The site considered here, on the replicative DNA helicase loader DnaB from Bacillales, posed a problem of mixed chemistry. Its helices and loops presented leucines and aromatic rings among acidic and other polar groups, so a binder had to cover greasy surface without stranding groups that needed water or a hydrogen-bond partner.

The target sequence was: MLNLLNDPDFMQKCETVSPLDMVKYLTGGNIRGLEKIALGALANRKQLPPNVVNVLIVYFFSTFANKVYDRNDLARLYDYWASNHVYSFGKAQEMTAEDIEKVLAGLK

The starting binder, a nanobody, was: EVQLVESGGGLVQPGGSLTLSCAASGFTLSNNQMAWYRQAPGKKRELVAGILVNGHAAYMDSVKGRFTISRDNAKNSVYLQMNSLRAEDTAVYYCATYKGLVAITFSESDVALWGQGTLVTVSS

Predicted complex (target, then binder):
Amino acid sequence: MLNLLNDPDFMQKCETVSPLDMVKYLTGGNIRGLEKIALGALANRKQLPPNVVNVLIVYFFSTFANKVYDRNDLARLYDYWASNHVYSFGKAQEMTAEDIEKVLAGLK
Amino acid sequence: EVQLVESGGGLVQPGGSLTLSCAASGFTLSNNQMAWYRQAPGKKRELVAGILVNGHAAYMDSVKGRFTISRDNAKNSVYLQMNSLRAEDTAVYYCATYKGLVAITFSESDVALWGQGTLVTVSS
Repeated sequence: MLNLLNDPDFMQKCETVSPLDMVKYLTGGNIRGLEKIALGALANRKQLPPNVVNVLIVYFFSTFANKVYDRNDLARLYDYWASNHVYSFGKAQEMTAEDIEKVLAGLK
Repeated sequence: EVQLVESGGGLVQPGGSLTLSCAASGFTLSNNQMAWYRQAPGKKRELVAGILVNGHAAYMDSVKGRFTISRDNAKNSVYLQMNSLRAEDTAVYYCATYKGLVAITFSESDVALWGQGTLVTVSS
């Protein structure tokens, strides 16, 4: 099974773009209201580096782009990674091995 | 009616090349993540290559460097250029579409629509 988080060209994009541009890159520009609200909840958060935030975005939206989710779930996951000191790209990649739905269920 | 139609399969010698095409009808594929799968005789269907809405392509290791997936949204089509073909590439090749934003893993369980398949035979 392909995993884009292991693709060097894709991961270089994660290193260099803004979170909003990352979502536009993934969707081909078709970002909608719910995604903007979820991303907006991160606006006041400065604990995680942008490249880690991009991994978080890919991890989250790879599961939830076609599903109903709580508007605050992305922010909950951000705070969870921050509390686990996910400050490097490599640590962020390790965190993506966890089942995101199980992780989120534990945080609500 | 909504469908994907593959074409371009055939018989080719080892080392040869083929281009597969997948045309969508009844819907516009510009907002869809797409993939090619293949099923060899007696084996499970397997992912070959995938392409994101924005054109970013990803490949299984068995075909990386030999195959190229591309899309042409103006022609409502996806292509698979297959070079340096080998006997183990013999299979029925299927085009697949996913709905909306899709998982970074290109899971078969997320496929919304399959084509009918086109046979590629690599034989001397």

Every structure here was computed, and every verdict on binding was a prediction drawn from a modelled interface, with nothing measured. Each round mutated the current lead, initially the starting design, and its mutations were carried forward only if they improved on it. Residues are numbered sequentially along each chain rather than by an antibody scheme.

## Round 1: Glutamate in CDR3

Leu101→Glu put a charge into the binder's third binding loop, CDR3. The starting design could not be placed reliably on the target, so the leucine's partners were unknown. The mutation lowered predicted affinity. The variant's placement was equally uncertain, leaving no contacts to explain the loss.

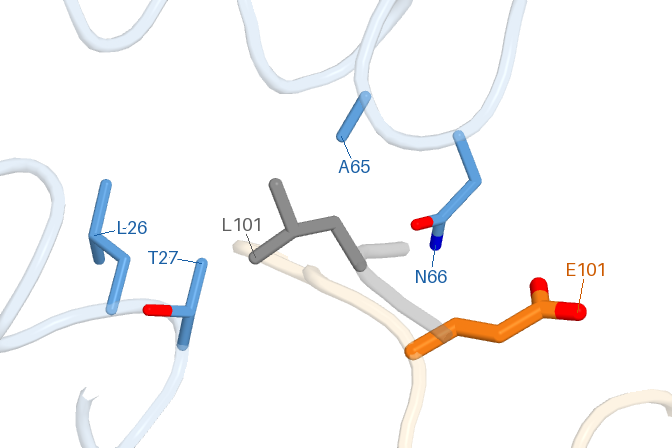
Leu101→Glu, with the old side chain in gray, the new one in orange, and target Leu26, Thr27, Ala65 and Asn66 in blue. Throughout, dashed lines are the polar contacts of just the one model drawn; some don't hold up in repeat predictions, and the text doesn't count them.

## Round 2: Positions 58 and 107

Ala58→Arg/Ser107→Gly changed small residues in CDR2 and CDR3, neither with known partners. Placed in the current lead, the pair shifted predicted binding unfavorably. The model again settled on no dependable arrangement, and the added charge could not be separated from the added flexibility.

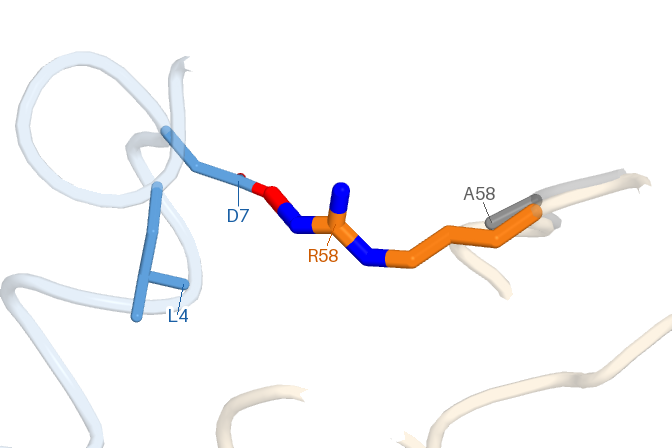
Ala58→Arg near target Leu4 and Asp7, with the old binder laid onto the new pose.

## Round 3: Two glycines

Gly50→Asn/Gly100→Tyr gave side chains to glycines in CDR2 and CDR3 whose contacts were likewise undefined. Under these mutations, modelled binding was worse. Either glycine may have allowed a backbone shape that its loop needed, but there was no trustworthy complex in which to check.

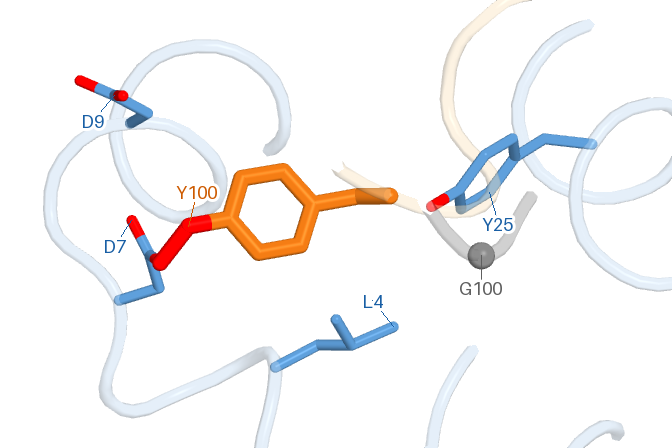
Gly100→Tyr with target Leu4, Asp7, Asp9 and Tyr25, the old binder superposed on the new pose.

## Round 4: Positions 52 and 107

Leu52→Tyr/Ser107→Ala brought an aromatic ring into CDR2 and removed a hydroxyl from CDR3, again at residues without assignable contacts. When the pair was introduced, the complex was predicted to be weaker. Its geometry remained unresolved, and so did the cause.

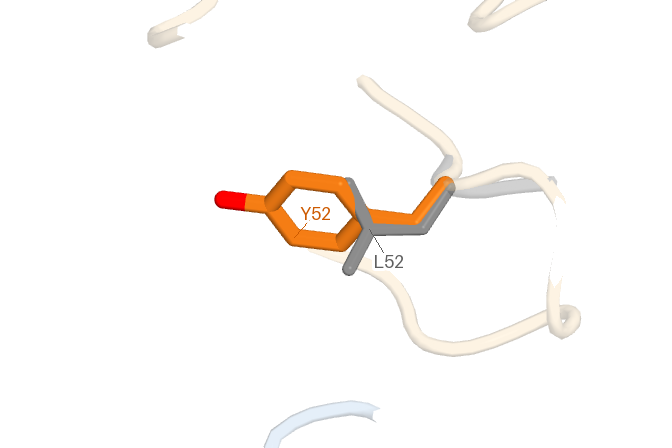
Leu52→Tyr, with the old binder laid onto the new pose and no target residue close enough to draw.

## Round 5: Positions 58 and 101

Ala58→Leu/Leu101→Tyr enlarged one side chain in CDR2 and another in CDR3, both with unknown partners. The pair raised predicted affinity, and this variant became the current lead.

The binder now had a defined position. Its Leu58 lay against target Leu2, Leu4 and Asp7, while its Tyr101 rested on target Thr27 and Asn30 and hydrogen-bonded to the latter. Gripping two separate patches probably helped fix the orientation, although neither mutation could take the credit alone.

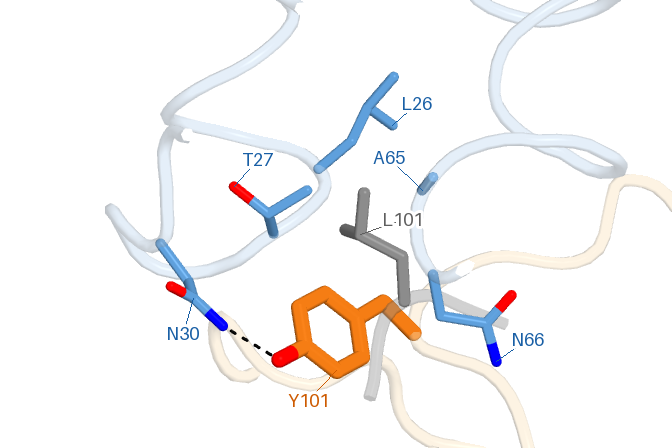
Leu101→Tyr among target Leu26, Thr27, Asn30, Ala65 and Asn66.

## Round 6: Isoleucine at 102

Val102→Ile lengthened a CDR3 side chain that touched target Leu26 and Ser62. In the current lead, it left predicted binding about where it was, and valine was retained. Isoleucine kept both neighbors and also reached target Phe61. The position apparently had room for another carbon but gained little from it.

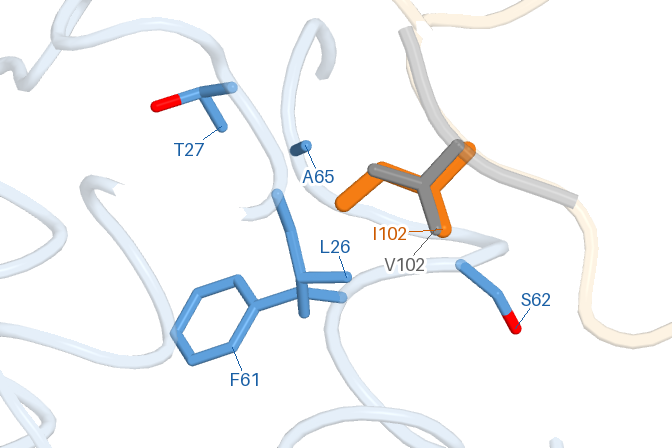
Val102→Ile with target Leu26, Thr27, Phe61, Ser62 and Ala65.

## Round 7: Positions 59 and 99

Tyr59→Arg/Lys99→Gly replaced a CDR2 tyrosine that grazed target Leu2 and a CDR3 lysine with no consistent target partner. With both changes, computed binding was worse. The binder also lost its defined placement. Such sparse contacts did not explain this, though either residue may have supported the shape of its loop.

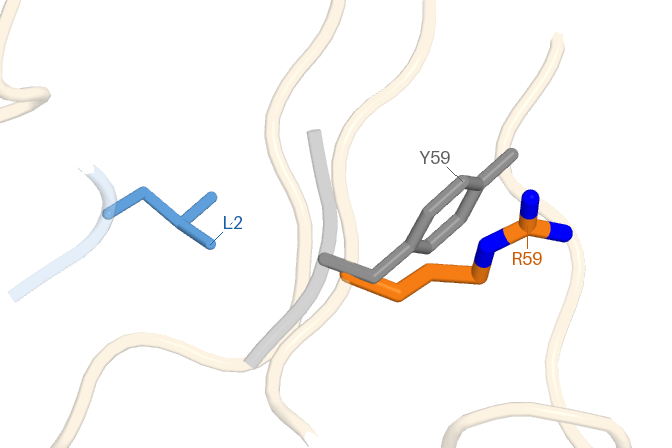
Tyr59→Arg beside target Leu2.

## Round 8: Neighbors in CDR3

Tyr101→Asn/Val102→Tyr moved the aromatic ring one place along CDR3. The old tyrosine had engaged target Thr27 and Asn30, and the valine target Leu26 and Ser62. The resulting complex was predicted to be far weaker. No reliable arrangement emerged; asparagine may have covered too little surface, or tyrosine may have overfilled the valine's space.

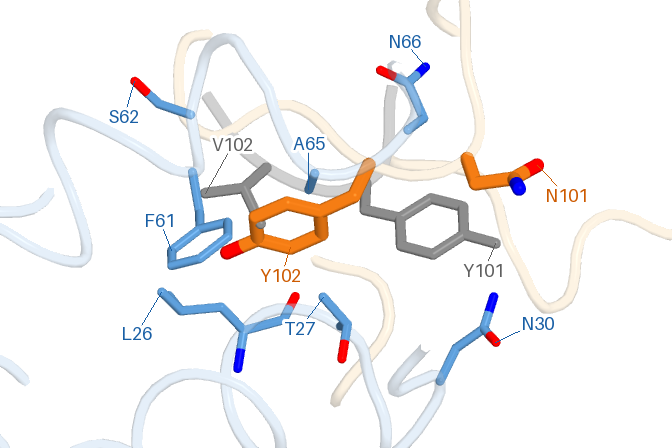
Tyr101→Asn/Val102→Tyr laid onto the earlier design's pose, with target residues including Leu26, Thr27, Asn30 and Ser62.

## Round 9: Positions 54 and 59

Asn54→Ser/Tyr59→Trp altered CDR2, where the asparagine lay against target Tyr25 and hydrogen-bonded to its backbone, and the tyrosine brushed target Leu2. Together the mutations increased predicted affinity, and both entered the current lead.

The binder's Ser54 stayed against target Tyr25, but now bonded to its side chain. Trp59 still only skimmed target Leu2. The clearer change was therefore at the serine, though this round could not separate the two.

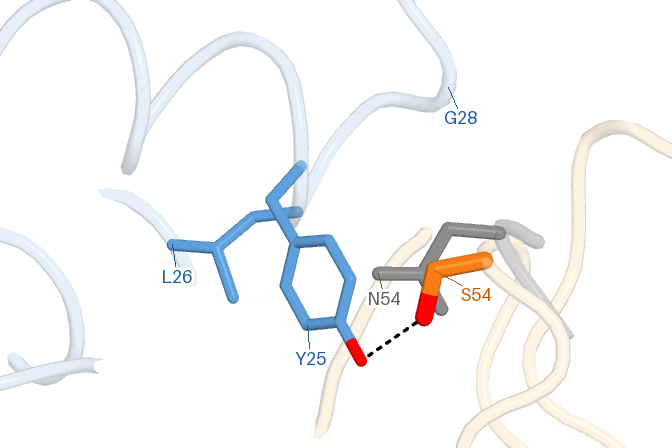
Asn54→Ser with target Tyr25, Leu26 and Gly28.

## Round 10: Two rings

His56→Tyr/Tyr101→Phe changed rings in CDR2 and CDR3. The histidine hydrogen-bonded to target Asp7 and Tyr25 and nestled among Asp9, Phe10 and Tyr25. The binder's tyrosine contacted target Thr27, Asn30, Ala65 and Asn66, bonding to Asn30. In the current lead, the pair shifted modelled binding sharply for the worse.

The binder could no longer be placed with confidence. A tyrosine would struggle to reproduce histidine's compact hydrogen-bonding geometry, and phenylalanine lacks a hydroxyl, so either could have contributed.

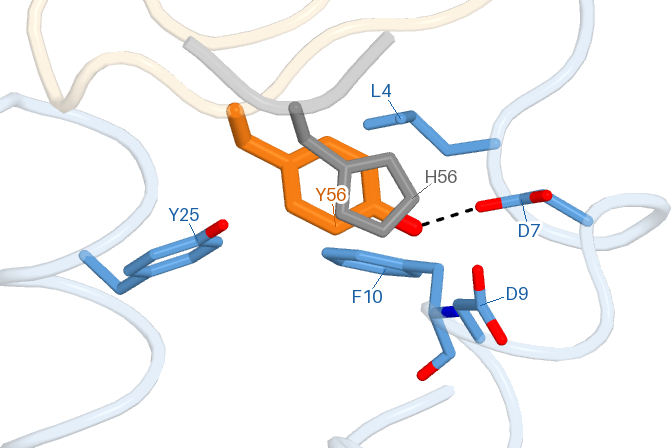
His56→Tyr among target Leu4, Asp7, Asp9, Phe10 and Tyr25.

## Round 11: Asparagine at 54

Ser54→Asn reverted the CDR2 residue bonded to target Tyr25, leaving the binder's Trp59 in place. Under this mutation, predicted binding was worse. The hydrogen bond returned to the backbone of Tyr25, and another, between binder Asn31 and target Asn30, disappeared. This isolated a benefit from serine, perhaps because its short reach let neighboring loops sit better.

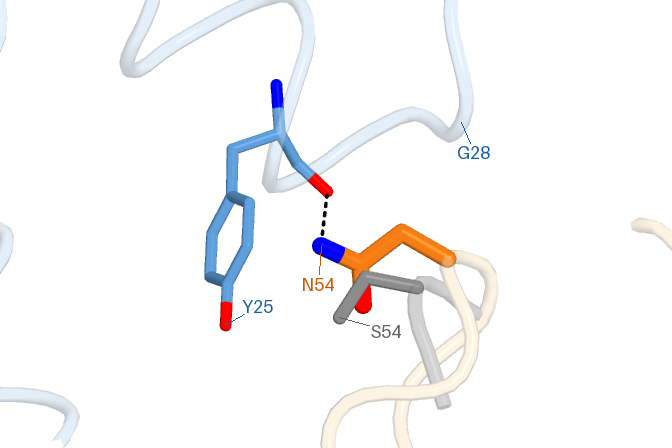
Ser54→Asn beside target Tyr25 and Gly28.

## Round 12: Valine at 52

Leu52→Val shortened a CDR2 side chain that leaned on target Leu4. Once it was introduced, the modelled complex was far weaker. Valine made no lasting contact with the target, and the hydrogen bond from binder Ser54 slipped to the backbone of target Tyr25. Hydrophobic character alone seemed insufficient without leucine's reach.

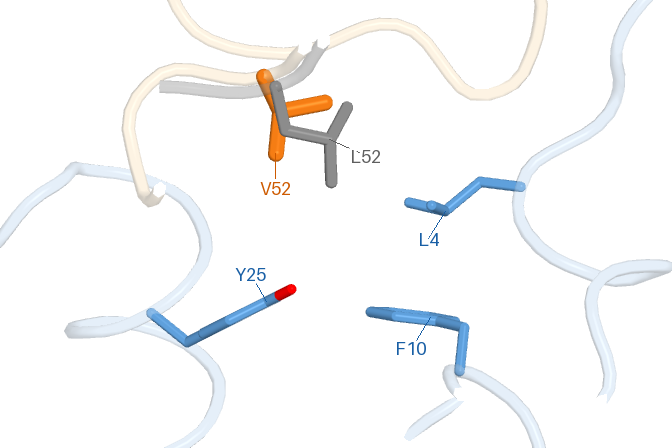
Leu52→Val with target Leu4, Phe10 and Tyr25.

## Round 13: Isoleucine at 105

Thr105→Ile removed a hydroxyl from a CDR3 residue lying against target Met1 and Asn3. Its effect was to reduce predicted affinity. Isoleucine touched the same residues, so the contacts gave no explanation. A small polar side chain may simply have suited the target's amino terminus better.

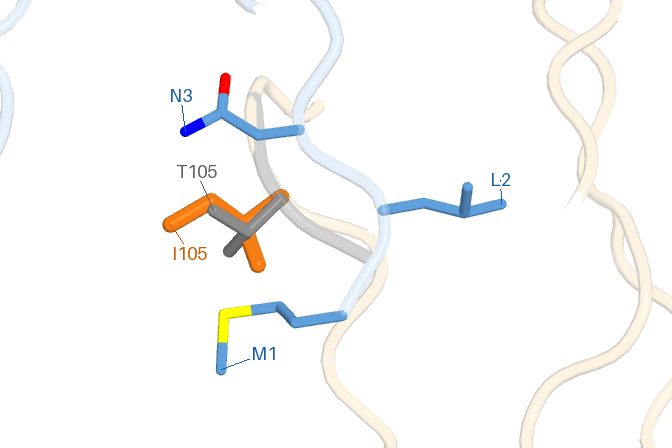
Thr105→Ile beside target Met1, Leu2 and Asn3.

## Round 14: Histidine at 101

Tyr101→His put a smaller, more polar ring where the CDR3 tyrosine spanned target Thr27, Asn30, Ala65 and Asn66. Placed in the current lead, it caused a large unfavorable shift in predicted binding.

Histidine made only glancing contact with target Ser62, Thr63 and Lys67, and binder Asn31 lost its bond to target Asn30. Tyrosine's larger ring was probably needed to bridge the two stretches of target chain.

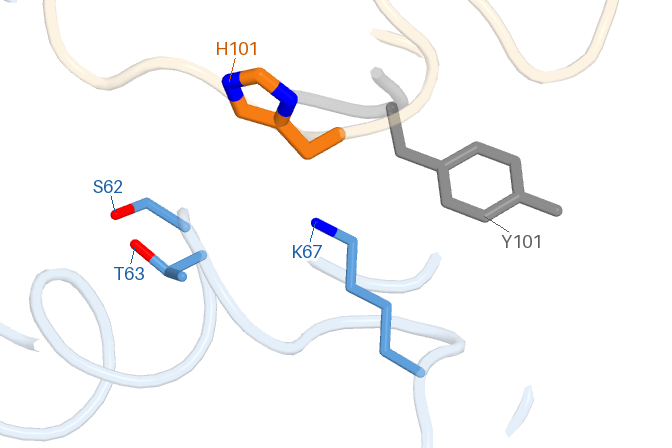
Tyr101→His with target Ser62, Thr63 and Lys67, the old binder laid onto the new pose.

## Round 15: Alanine and phenylalanine

Leu58→Ala/Tyr101→Phe trimmed the CDR2 leucine that covered target Leu2, Leu4 and Asp7, and the CDR3 tyrosine bonded to target Asn30. Under the pair, computed binding was far worse.

The binder's Ala58 scarcely reached target Leu4, while Phe101 lay against target Leu26, Thr27, Phe61 and Ala65 without the hydrogen bond. Elsewhere, binder Val102 and Thr105 lost target Ser62 and Met1, respectively, and binder Phe106 met target Leu4. The interface appeared to have shifted, though the blame could not be divided.

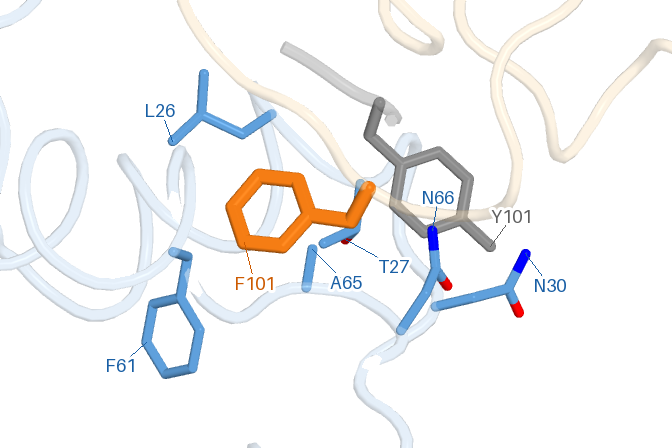
Tyr101→Phe among target Leu26, Thr27, Asn30, Phe61, Ala65 and Asn66.

## Round 16: Alanine in CDR1

Gln33→Ala shortened a CDR1 residue that had no persistent contact with the target. When it was introduced, the complex was predicted to be far tighter, and the variant became the current lead.

Alanine had no regular target partner either, but other contacts changed. Binder Tyr101 gained contact with target Phe61, including a hydrogen bond between their backbones, and binder Asn31 met target Asn66. Both gave up their bonds to target Asn30, and binder His56 stopped resting on target Tyr25 while still bonding to it. Removing the glutamine's bulk plausibly let CDR3 settle more snugly.

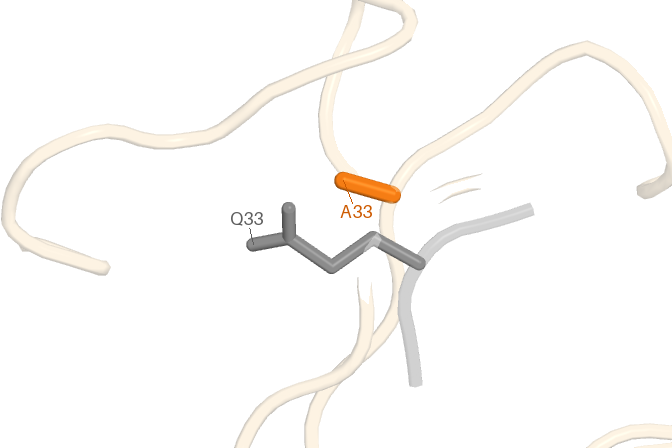
Gln33→Ala, with no target residue near enough to be shown.

## Round 17: Tryptophan at 54

Ser54→Trp placed a bulky ring where the CDR2 serine touched and hydrogen-bonded to target Tyr25. It lowered predicted affinity greatly.

Tryptophan kept those interactions and added target Leu26, while binder Tyr101 gained a bond to target Asn66 and binder Val102 regained target Ser62. However, Tyr101 lost its packing and backbone bond with target Phe61, and binder Asn31 left target Asn66. The extra bulk probably disturbed the seating of CDR3.

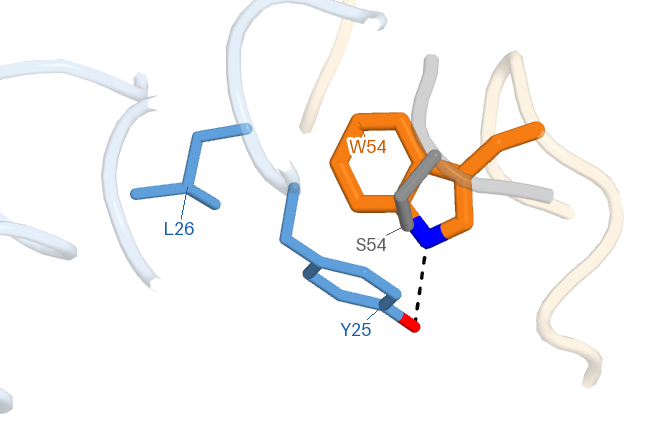
Ser54→Trp beside target Tyr25 and Leu26.

## Round 18: Phenylalanine and isoleucine

Tyr101→Phe/Val102→Ile changed CDR3 residues that both contacted target Phe61 and bonded to its backbone. The tyrosine also touched target Thr27, Ala65 and Asn66, bonding to the backbone of Asn66, and the valine touched target Leu26. In the current lead, the pair moved predicted binding strongly in the unfavorable direction.

Those hydrogen bonds vanished and Phe101 left target Phe61, although Ile102 touched target Leu26, Phe61 and Ser62. Binder Asn31 and Ile104 lost target Asn66 and Thr96, respectively. Since Val102→Ile had been roughly neutral in an earlier lead, suspicion fell on the missing hydroxyl, but Tyr101→Phe was never tested alone.

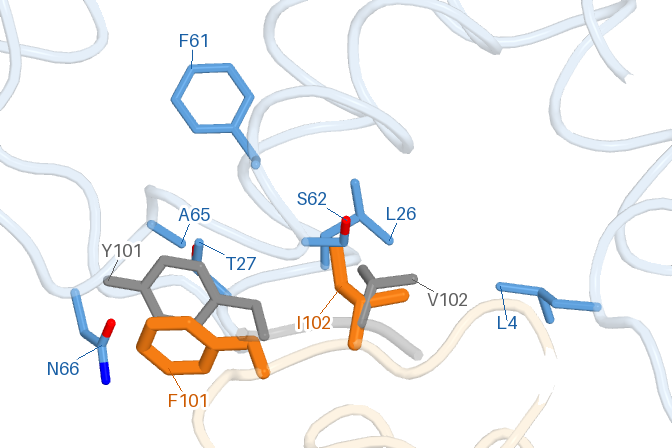
Tyr101→Phe/Val102→Ile with target residues including Leu26, Thr27, Phe61, Ser62, Ala65 and Asn66.

## The resulting design

The best design was that of round 16, which carried Gln33→Ala/Asn54→Ser/Ala58→Leu/Tyr59→Trp/Leu101→Tyr. It had a confidently modelled interface and was predicted to bind far better than the start.

Its sequence was: EVQLVESGGGLVQPGGSLTLSCAASGFTLSNNAMAWYRQAPGKKRELVAGILVSGHALWMDSVKGRFTISRDNAKNSVYLQMNSLRAEDTAVYYCATYKGYVAITFSESDVALWGQGTLVTVSS

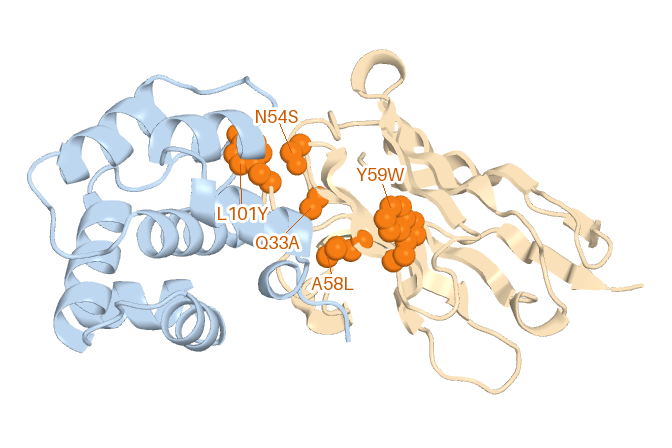
The whole final complex, with the target in pale blue, the binder in pale orange and the side chains that differ from the start as orange spheres.

## What the target asked of a binder

The predictions favored aliphatic cover for the target's amino-terminal leucines. Binder Leu52 and Leu58 met target Leu4, and Leu58 joined framework Leu47 and Met60 around target Leu2. Nearby, they favored compact polar residues on the binder: Ser54 bonded to target Tyr25, His56 bonded to target Asp7 and Tyr25, and Thr105 lay beside target Met1.

In CDR3, they favored tyrosine at 101 and a modest aliphatic residue at 102, both with backbone bonds to target Phe61, apparently helped by a small alanine at binder position 33. Binder Ile104 paired its backbone with target Leu4 and contacted target Leu5, Val58, Ser62 and Thr96, while binder Lys99 formed a salt bridge with target Glu101, though neither contribution was tested in isolation.

The changes to avoid, by these predictions, were shortening binder Leu52, enlarging Ser54, putting isoleucine at 105, and placing glutamate or histidine at 101. Every combination containing Phe101 also fared far worse. Added contact alone did not ensure better predicted binding, which seemed to depend on side chains sized to let CDR2 and CDR3 sit on the target together.